The target was the bacterial ribosomal silencing factor RsfS.

Target sequence: MAVTPFELARIAAVAADDKKAKDILVLDLSDQTDVCDYFVICTGDNARMADSIVDEIREKIRKNTGLSPLSTEGREGLKWILVDYGSVVVHVFQPEVRDYYRLERLWEDAPRVDVGLEA

Starting nanobody, numbered sequentially along the chain: QVQLQESGGGLVQPGGSLRLSCAASGFIVRNALMSWVRQAPGEGREWVSFITAGVGPTYYADSVKGRFTIARDNVKNTLYLLMDSLKSDDTAVYYCAKSKNLWAPPHVEYWGQGTQVTVSS

A model of the two together, with the target as the first chain:
Amino acid sequence: MAVTPFELARIAAVAADDKKAKDILVLDLSDQTDVCDYFVICTGDNARMADSIVDEIREKIRKNTGLSPLSTEGREGLKWILVDYGSVVVHVFQPEVRDYYRLERLWEDAPRVDVGLEA
Amino acid sequence: QVQLQESGGGLVQPGGSLRLSCAASGFIVRNALMSWVRQAPGEGREWVSFITAGVGPTYYADSVKGRFTIARDNVKNTLYLLMDSLKSDDTAVYYCAKSKNLWAPPHVEYWGQGTQVTVSS
Repeated sequence: MAVTPFELARIAAVAADDKKAKDILVLDLSDQTDVCDYFVICTGDNARMADSIVDEIREKIRKNTGLSPLSTEGREGLKWILVDYGSVVVHVFQPEVRDYYRLERLWEDAPRVDVGLEA
Repeated sequence: QVQLQESGGGLVQPGGSLRLSCAASGFIVRNALMSWVRQAPGEGREWVSFITAGVGPTYYADSVKGRFTIARDNVKNTLYLLMDSLKSDDTAVYYCAKSKNLWAPPHVEYWGQGTQVTVSS
């Protein structure tokens, strides 16, 4: 069964939450651009945490959907890791870089999406 | 074969204006995430502005908002930075940068050689 972009974004967000990522945000870009449908944005406090978040996201998406990323970038010392699934792009930041670029402010017209993370 | 060549820097008085150009070859500027990055003497690099591929938003650092405008000319395959109301702390070498991907400006794959901007009375 094919996974929808929304469900793919939800799986990524849940995986990030399982690894204690902070400030998890899902943006619906489908009306803002034709390059992707969703961003999943989150924060890992340091490089090790950010890598762990990325590994969990990739593992859960693989297990639940069979998909692998088109690319993964930034794991080599960059504080902004990007995992590109085409319709969904996952951004894992360390805090300083997230605060500097304010990616969610750049896309402020994009609706925030509730994916049910709160207990 | 990708090349980025900055020009348009120079000496200007405070309150003055400059237009920086970055002529690009080996790729289509509209299809790339492009940035202007500056470095003052003894300082780290600062992402001043970037423009997303295609139709999409532009970013400006707080230090330059309202004064700088990033634009591109698809016919000339050239990126611009229009700088108004220049201040002495804008003095730096300004670099044009092409990112590896469409979303993350710090993931730079190609840099230009830089153009000096000096704001001095």

Nothing was measured in the lab: the structures were predicted, and each effect was judged from the computed interface.

## Phe50Met

The binder bearing Phe50Met, in CDR2, was predicted to underperform the starting design, which remained the template. Phe50 had rested against the target's helical residues Tyr101 and Leu106. The methionine variant could not be placed reliably on the target, so there were no new contacts to compare. Methionine is also hydrophobic, which suggests that the flat, rigid shape of the ring mattered here.

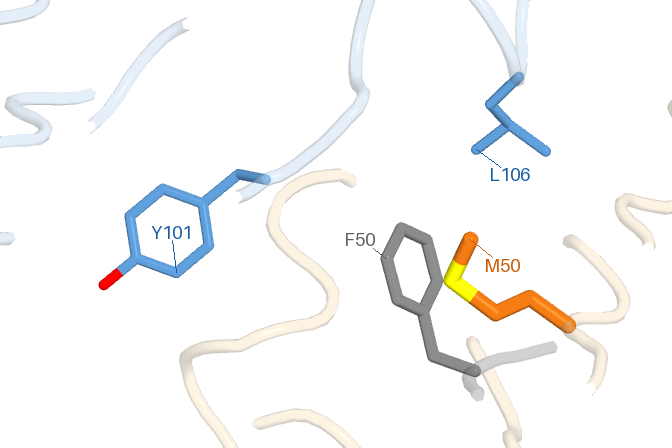
Phe50Met beside the target's Tyr101 and Leu106, with the old side chain in gray, the new one in orange and target residues in blue. The close-ups each come from a single predicted structure, whose polar contacts are dashed; the text follows the consensus of the predictions, so the two can differ.

## Val55Pro

Grafting Val55Pro onto the template improved its predicted grip on the target. Val55, in CDR2, had only grazed the target's Gln32, and the proline made no consistent contact, so direct interactions did not explain the gain. Proline restricts the backbone and may have steadied the loop in a useful conformation. This variant became the template.

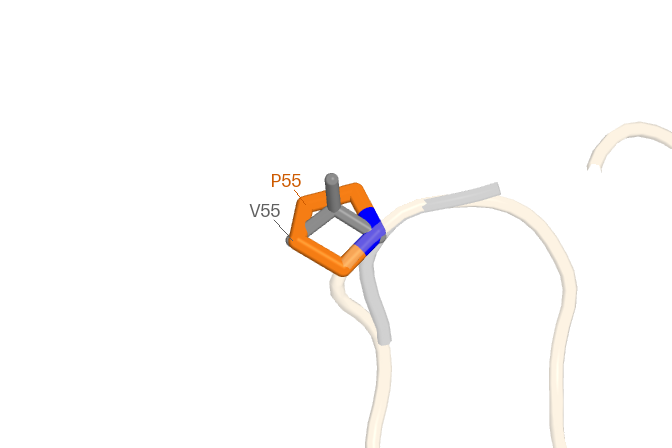
Val55Pro in the binder, with no target residue near enough to be drawn.

## Pro106Tyr

Predicted binding after Pro106Tyr, in CDR3, was worse than that of the template, and the mutation was dropped. The proline had nestled against the target's Trp80 and Tyr101. Tyrosine kept Trp80, hydrogen-bonded to its backbone and reached Gly74 and Leu78, but gave up Tyr101. Meanwhile the binder's Trp47 and Tyr59 lost their hydrogen bonds to the target's Tyr100. The larger ring probably shifted the binder, gaining local contacts at the expense of the neighboring patch.

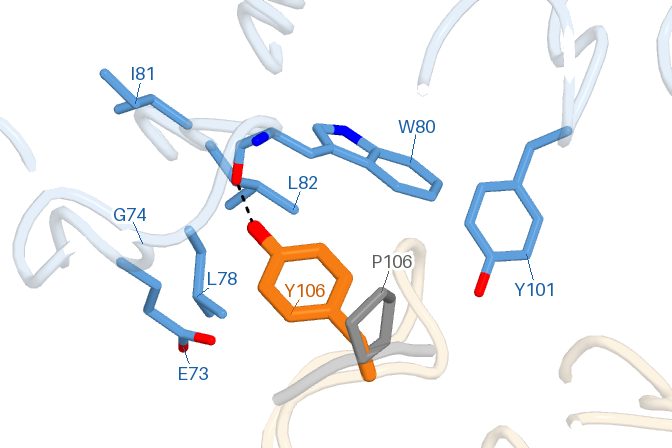
Pro106Tyr among target residues including Gly74, Leu78, Trp80 and Tyr101.

## Trp103Phe

The Trp103Phe variant's affinity was estimated to be lower than the template's, so tryptophan stayed. This CDR3 residue had occupied a hydrophobic pocket formed by the target's Val35, Cys36, Phe39, Leu82, Val89 and Trp107. Phenylalanine retained much of that packing but no longer reached Cys36 or Trp107. Its chemistry suited the pocket, but the smaller ring apparently left part of it unfilled.

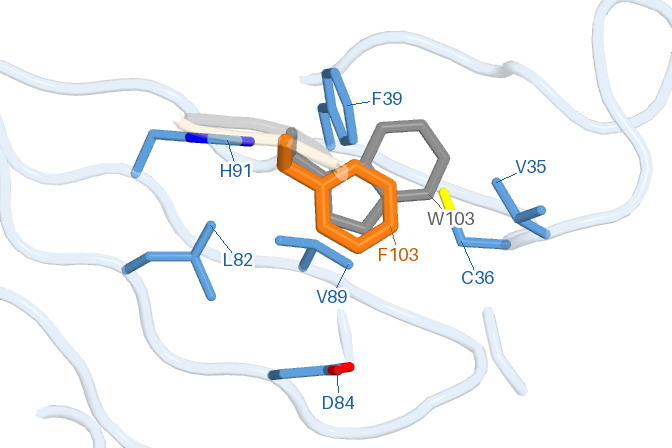
Trp103Phe with target residues including Val35, Cys36, Phe39, Leu82 and Val89.

## Asn101His

Modeling suggested that Asn101His, in CDR3, loosened binding greatly relative to the template, and it was not kept. Asn101 had lain against the target's Glu73 and hydrogen-bonded to it, a natural pairing of an amide with a carboxylate. With histidine, no dependable binding arrangement emerged. An imidazole can also donate a hydrogen bond, but its bulk and geometry may not have fitted the space that asparagine used.

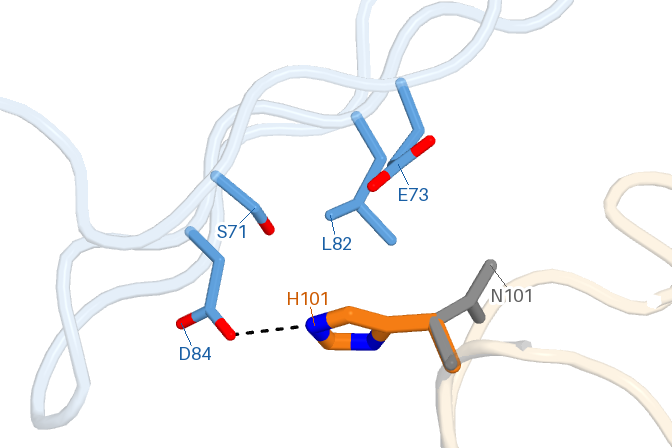
Asn101His near the target's Ser71, Glu73, Leu82 and Asp84.

## His107Gly

Following His107Gly, the target was expected to be bound far more weakly than by the template, which was retained. In the template, this CDR3 histidine leaned on the target's Leu78, whereas the glycine variant's position on the target was uncertain. That modest contact hardly accounted for so large a loss. Glycine also frees the backbone, so the mutation may have unsettled the adjoining stretch of CDR3.

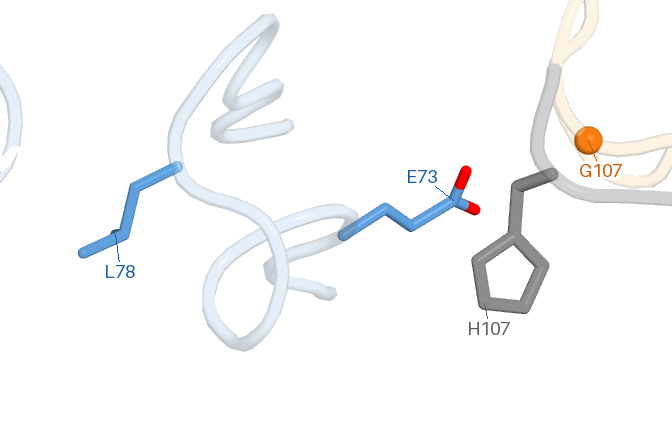
His107Gly beside the target's Glu73 and Leu78.

## Asn101Gln

The binder bearing Asn101Gln fell far short of the template in the prediction and was set aside. Glutamine preserved the amide group of the asparagine that had bonded to the target's Glu73, yet the complex could not be modeled with confidence. Its extra methylene may have pushed the amide out of register. Taken with the histidine result, this suggested that the site needed a short side chain, and that hydrogen-bonding ability alone was insufficient.

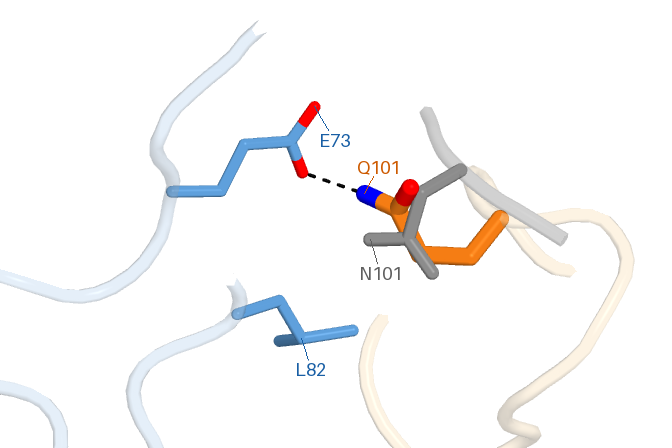
Asn101Gln next to the target's Glu73 and Leu82.

## Thr52Arg

Introducing Thr52Arg into CDR2 sharply weakened the template's predicted hold on the target, so threonine was kept. Thr52 had made only glancing contact with the target's Leu106 and Trp107. Arginine lay against Trp107, and the binder's Pro105 picked up a contact with the target's Tyr101. These gains did not explain the outcome. One possibility is that a long, charged side chain was costly to accommodate beside a hydrophobic surface, where it formed no salt bridge.

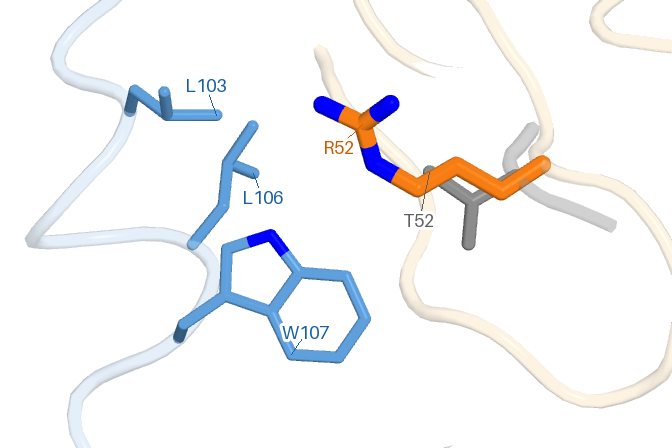
Thr52Arg with the target's Leu103, Leu106 and Trp107.

## Pro57Trp

Computed binding after Pro57Trp was much worse than that of the template, and the mutation was discarded. Pro57, in CDR2, had sat against the target's Leu106 and Trp107. The tryptophan variant gave no trustworthy placement from which to read contacts. A nonpolar residue is chemically reasonable against this patch, so the likelier difficulty was fitting a large, rigid indole where a compact ring had been.

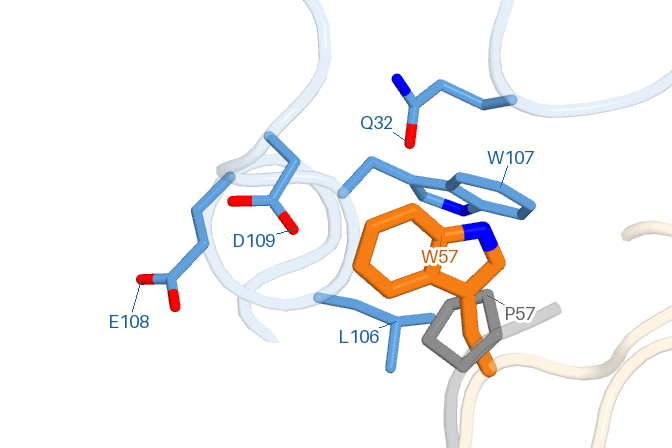
Pro57Trp laid onto the earlier design's pose, with target residues including Gln32, Leu106 and Trp107.

## Ala104Pro

The Ala104Pro variant's affinity was estimated to be far below the template's, and alanine stayed. Ala104 had touched the target's Trp80 from within CDR3, and with proline there the binding mode was unresolved. The mutation removed a backbone NH and put another proline directly before the binder's Pro105 and Pro106. That constraint may have distorted the turn that presented the neighboring Trp103 to its pocket.

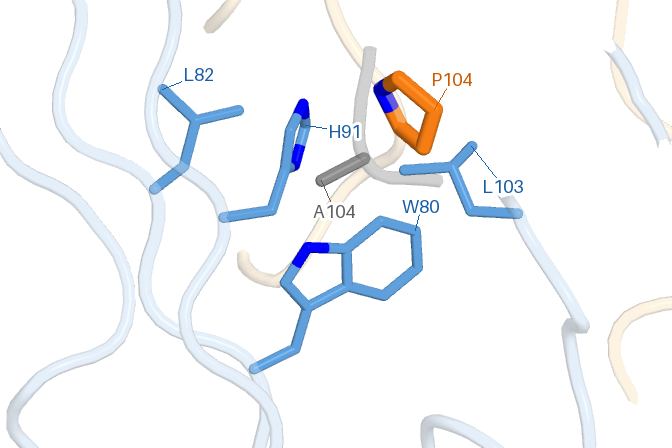
Ala104Pro near the target's Trp80, Leu82, His91 and Leu103.

## Trp103Ser

The calculation indicated that Trp103Ser weakened binding severely compared with the template, and it was not carried forward. Tryptophan had spanned the target's pocket, touching Val35, Cys36, Phe39, Leu82, Val89 and Trp107, but the serine variant found no well-defined seat. Small and polar, serine could presumably replace little of that packing, consistent with a heavier penalty than phenylalanine incurred.

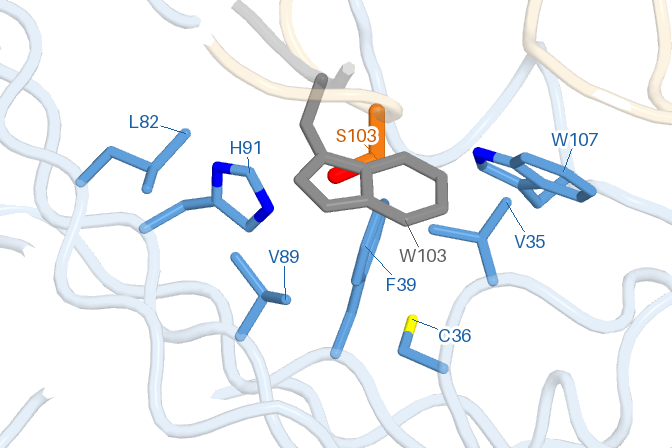
Trp103Ser amid target residues including Val35, Phe39, Leu82, Val89 and Trp107.

## Trp103Lys

After Trp103Lys, the target was predicted to be held much less well than by the template, which again stood. The tryptophan's hydrophobic contacts gave way to a complex too uncertain to interpret. Lysine has more reach than serine but no broad aromatic face, and burying its charge among the target's Val35, Phe39 and Val89 would probably be expensive.

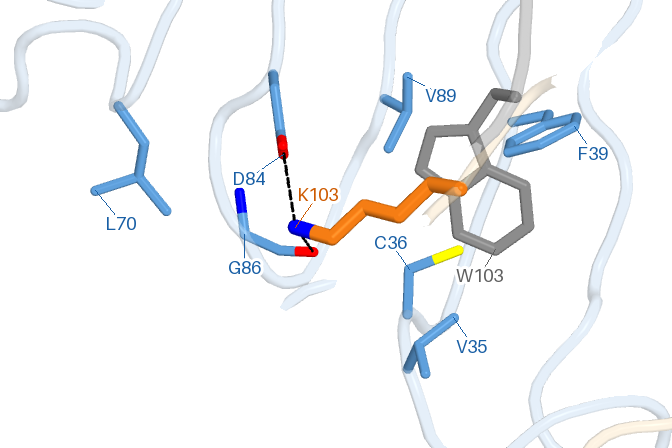
Trp103Lys with target residues including Val35, Cys36, Phe39, Asp84 and Val89.

## Trp103Tyr

The binder carrying Trp103Tyr was computed to underperform the template and was not adopted. Tyrosine preserved contact with the target's Val35, Cys36, Phe39, Leu82 and Val89, added His91 and hydrogen-bonded to the backbone of Val35. Like phenylalanine, however, it lost the target's Trp107. Both aromatic replacements cost less than serine or lysine, suggesting that the pocket favored a ring and was best filled by the full indole.

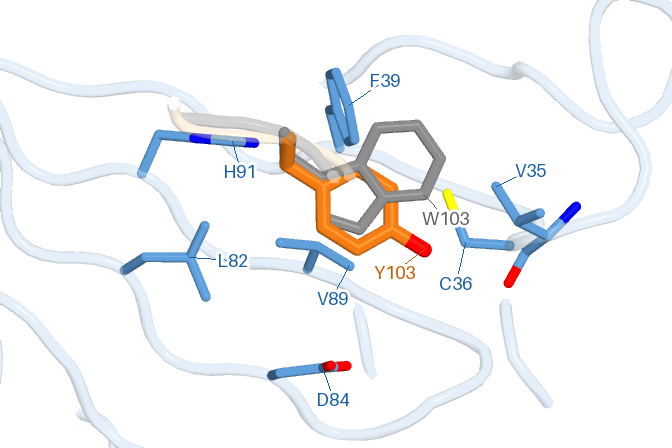
Trp103Tyr among target residues including Val35, Cys36, Phe39, Leu82 and His91.

## Tyr59Asp

Placing Tyr59Asp on the template loosened its predicted grip, so tyrosine was retained. This CDR2 residue had lain against the target's Tyr100 and Tyr101 while hydrogen-bonding to the Tyr100 backbone. Aspartate touched the target's Leu106 instead. The binder's Trp47 also lost its backbone hydrogen bond to Tyr100, and its Phe50 came away from Tyr101. The tyrosine therefore seemed to support a cluster of interactions that a short carboxylate could not maintain.

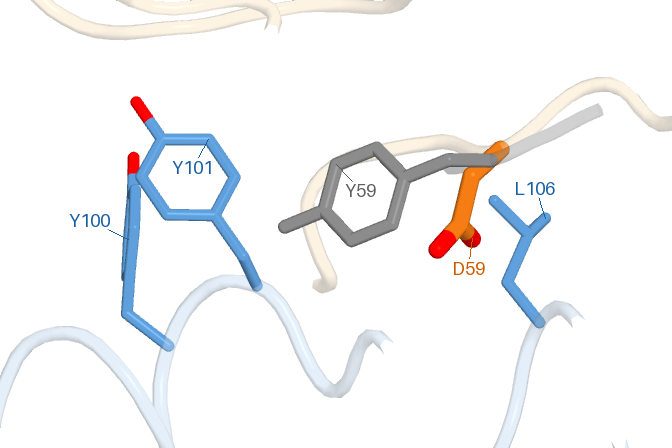
Tyr59Asp beside the target's Tyr100, Tyr101 and Leu106.

## Pro57Leu

Predicted binding after Pro57Leu was far better than that of the template. Leucine met the same target residues as proline, Leu106 and Trp107, while the binder's Asn101 lost its packing against the target's Glu73, so the contacts alone did not explain the gain. A flexible, medium-sized aliphatic side chain may have fitted the hydrophobic patch more closely than proline, without the bulk of tryptophan. The variant became the template, carrying both Val55Pro and Pro57Leu.

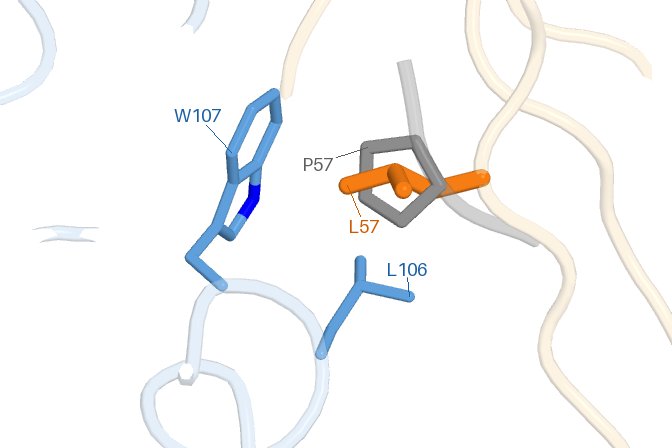
Pro57Leu next to the target's Leu106 and Trp107.

## Tyr59Glu

The Tyr59Glu variant's affinity was estimated to be much lower than that of the new template, and the mutation was rejected. Glutamate gave up the tyrosine's hydrogen bond and its packing with the target's Tyr100 and Tyr101, and merely brushed Leu106. The binder's Trp47 gained contact with Tyr100, but its Phe50 again lost Tyr101. As with aspartate, an acidic side chain appeared to be a poor substitute for a ring against this aromatic surface.

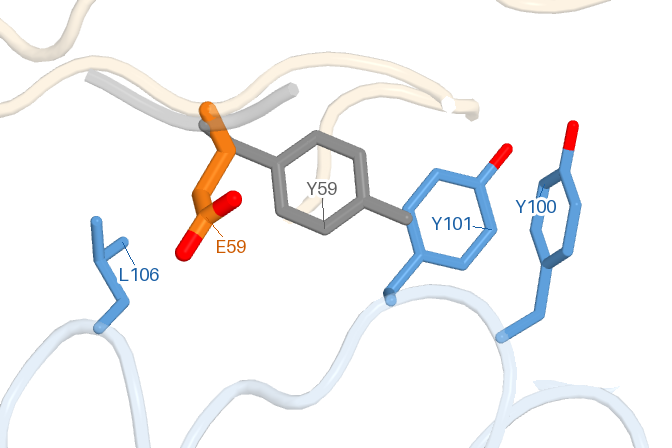
Tyr59Glu with the target's Tyr100, Tyr101 and Leu106.

## The resulting design

The best design combined Val55Pro and Pro57Leu, both in CDR2. It was predicted to bind far better than the starting nanobody, and its interface was modeled with confidence.

Final sequence: QVQLQESGGGLVQPGGSLRLSCAASGFIVRNALMSWVRQAPGEGREWVSFITAGPGLTYYADSVKGRFTIARDNVKNTLYLLMDSLKSDDTAVYYCAKSKNLWAPPHVEYWGQGTQVTVSS

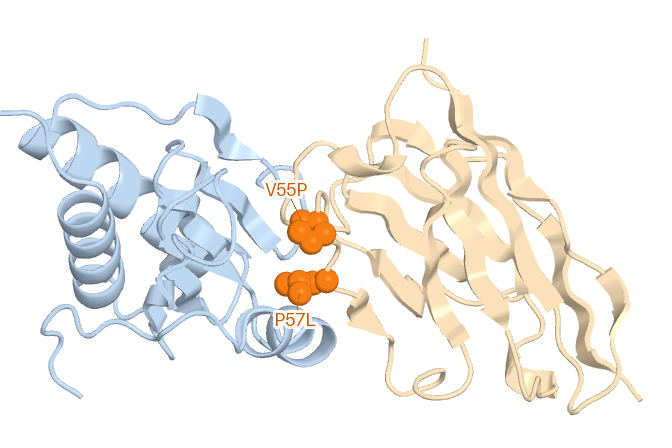
The whole final complex, with the target in pale blue, the binder in pale orange and the Val55Pro and Pro57Leu side chains as orange spheres.

## What RsfS wants from a binder

In CDR3, the predictions favored tryptophan at position 103 to fill the hydrophobic pocket around the target's Phe39, Leu82 and Val89. Smaller aromatics were worse, and serine or lysine much worse. They also favored the binder's short Asn101 for hydrogen bonding to the target's Glu73, its compact Ala104 and Pro106 against the target's Trp80, and its His107 beside the target's Leu78.

In CDR2, the predictions favored aromatic Phe50 and Tyr59 against the target's Tyr101, with Tyr59 also bonding to the Tyr100 backbone. The binder's framework residues Trp47 and Asp62 added to that patch, the latter through a salt bridge to the target's Arg102, though neither was varied. The gains came from a medium-sized aliphatic residue at binder position 57, facing the target's Leu106 and Trp107, and from proline at 55, perhaps acting through loop shape.

The predictions argued against charge at binder positions 52, 59 and 103, larger residues at 101 and 106, tryptophan at 57, and proline at 104 or glycine at 107. Overall, they favored keeping CDR3 intact and refining the fit of CDR2.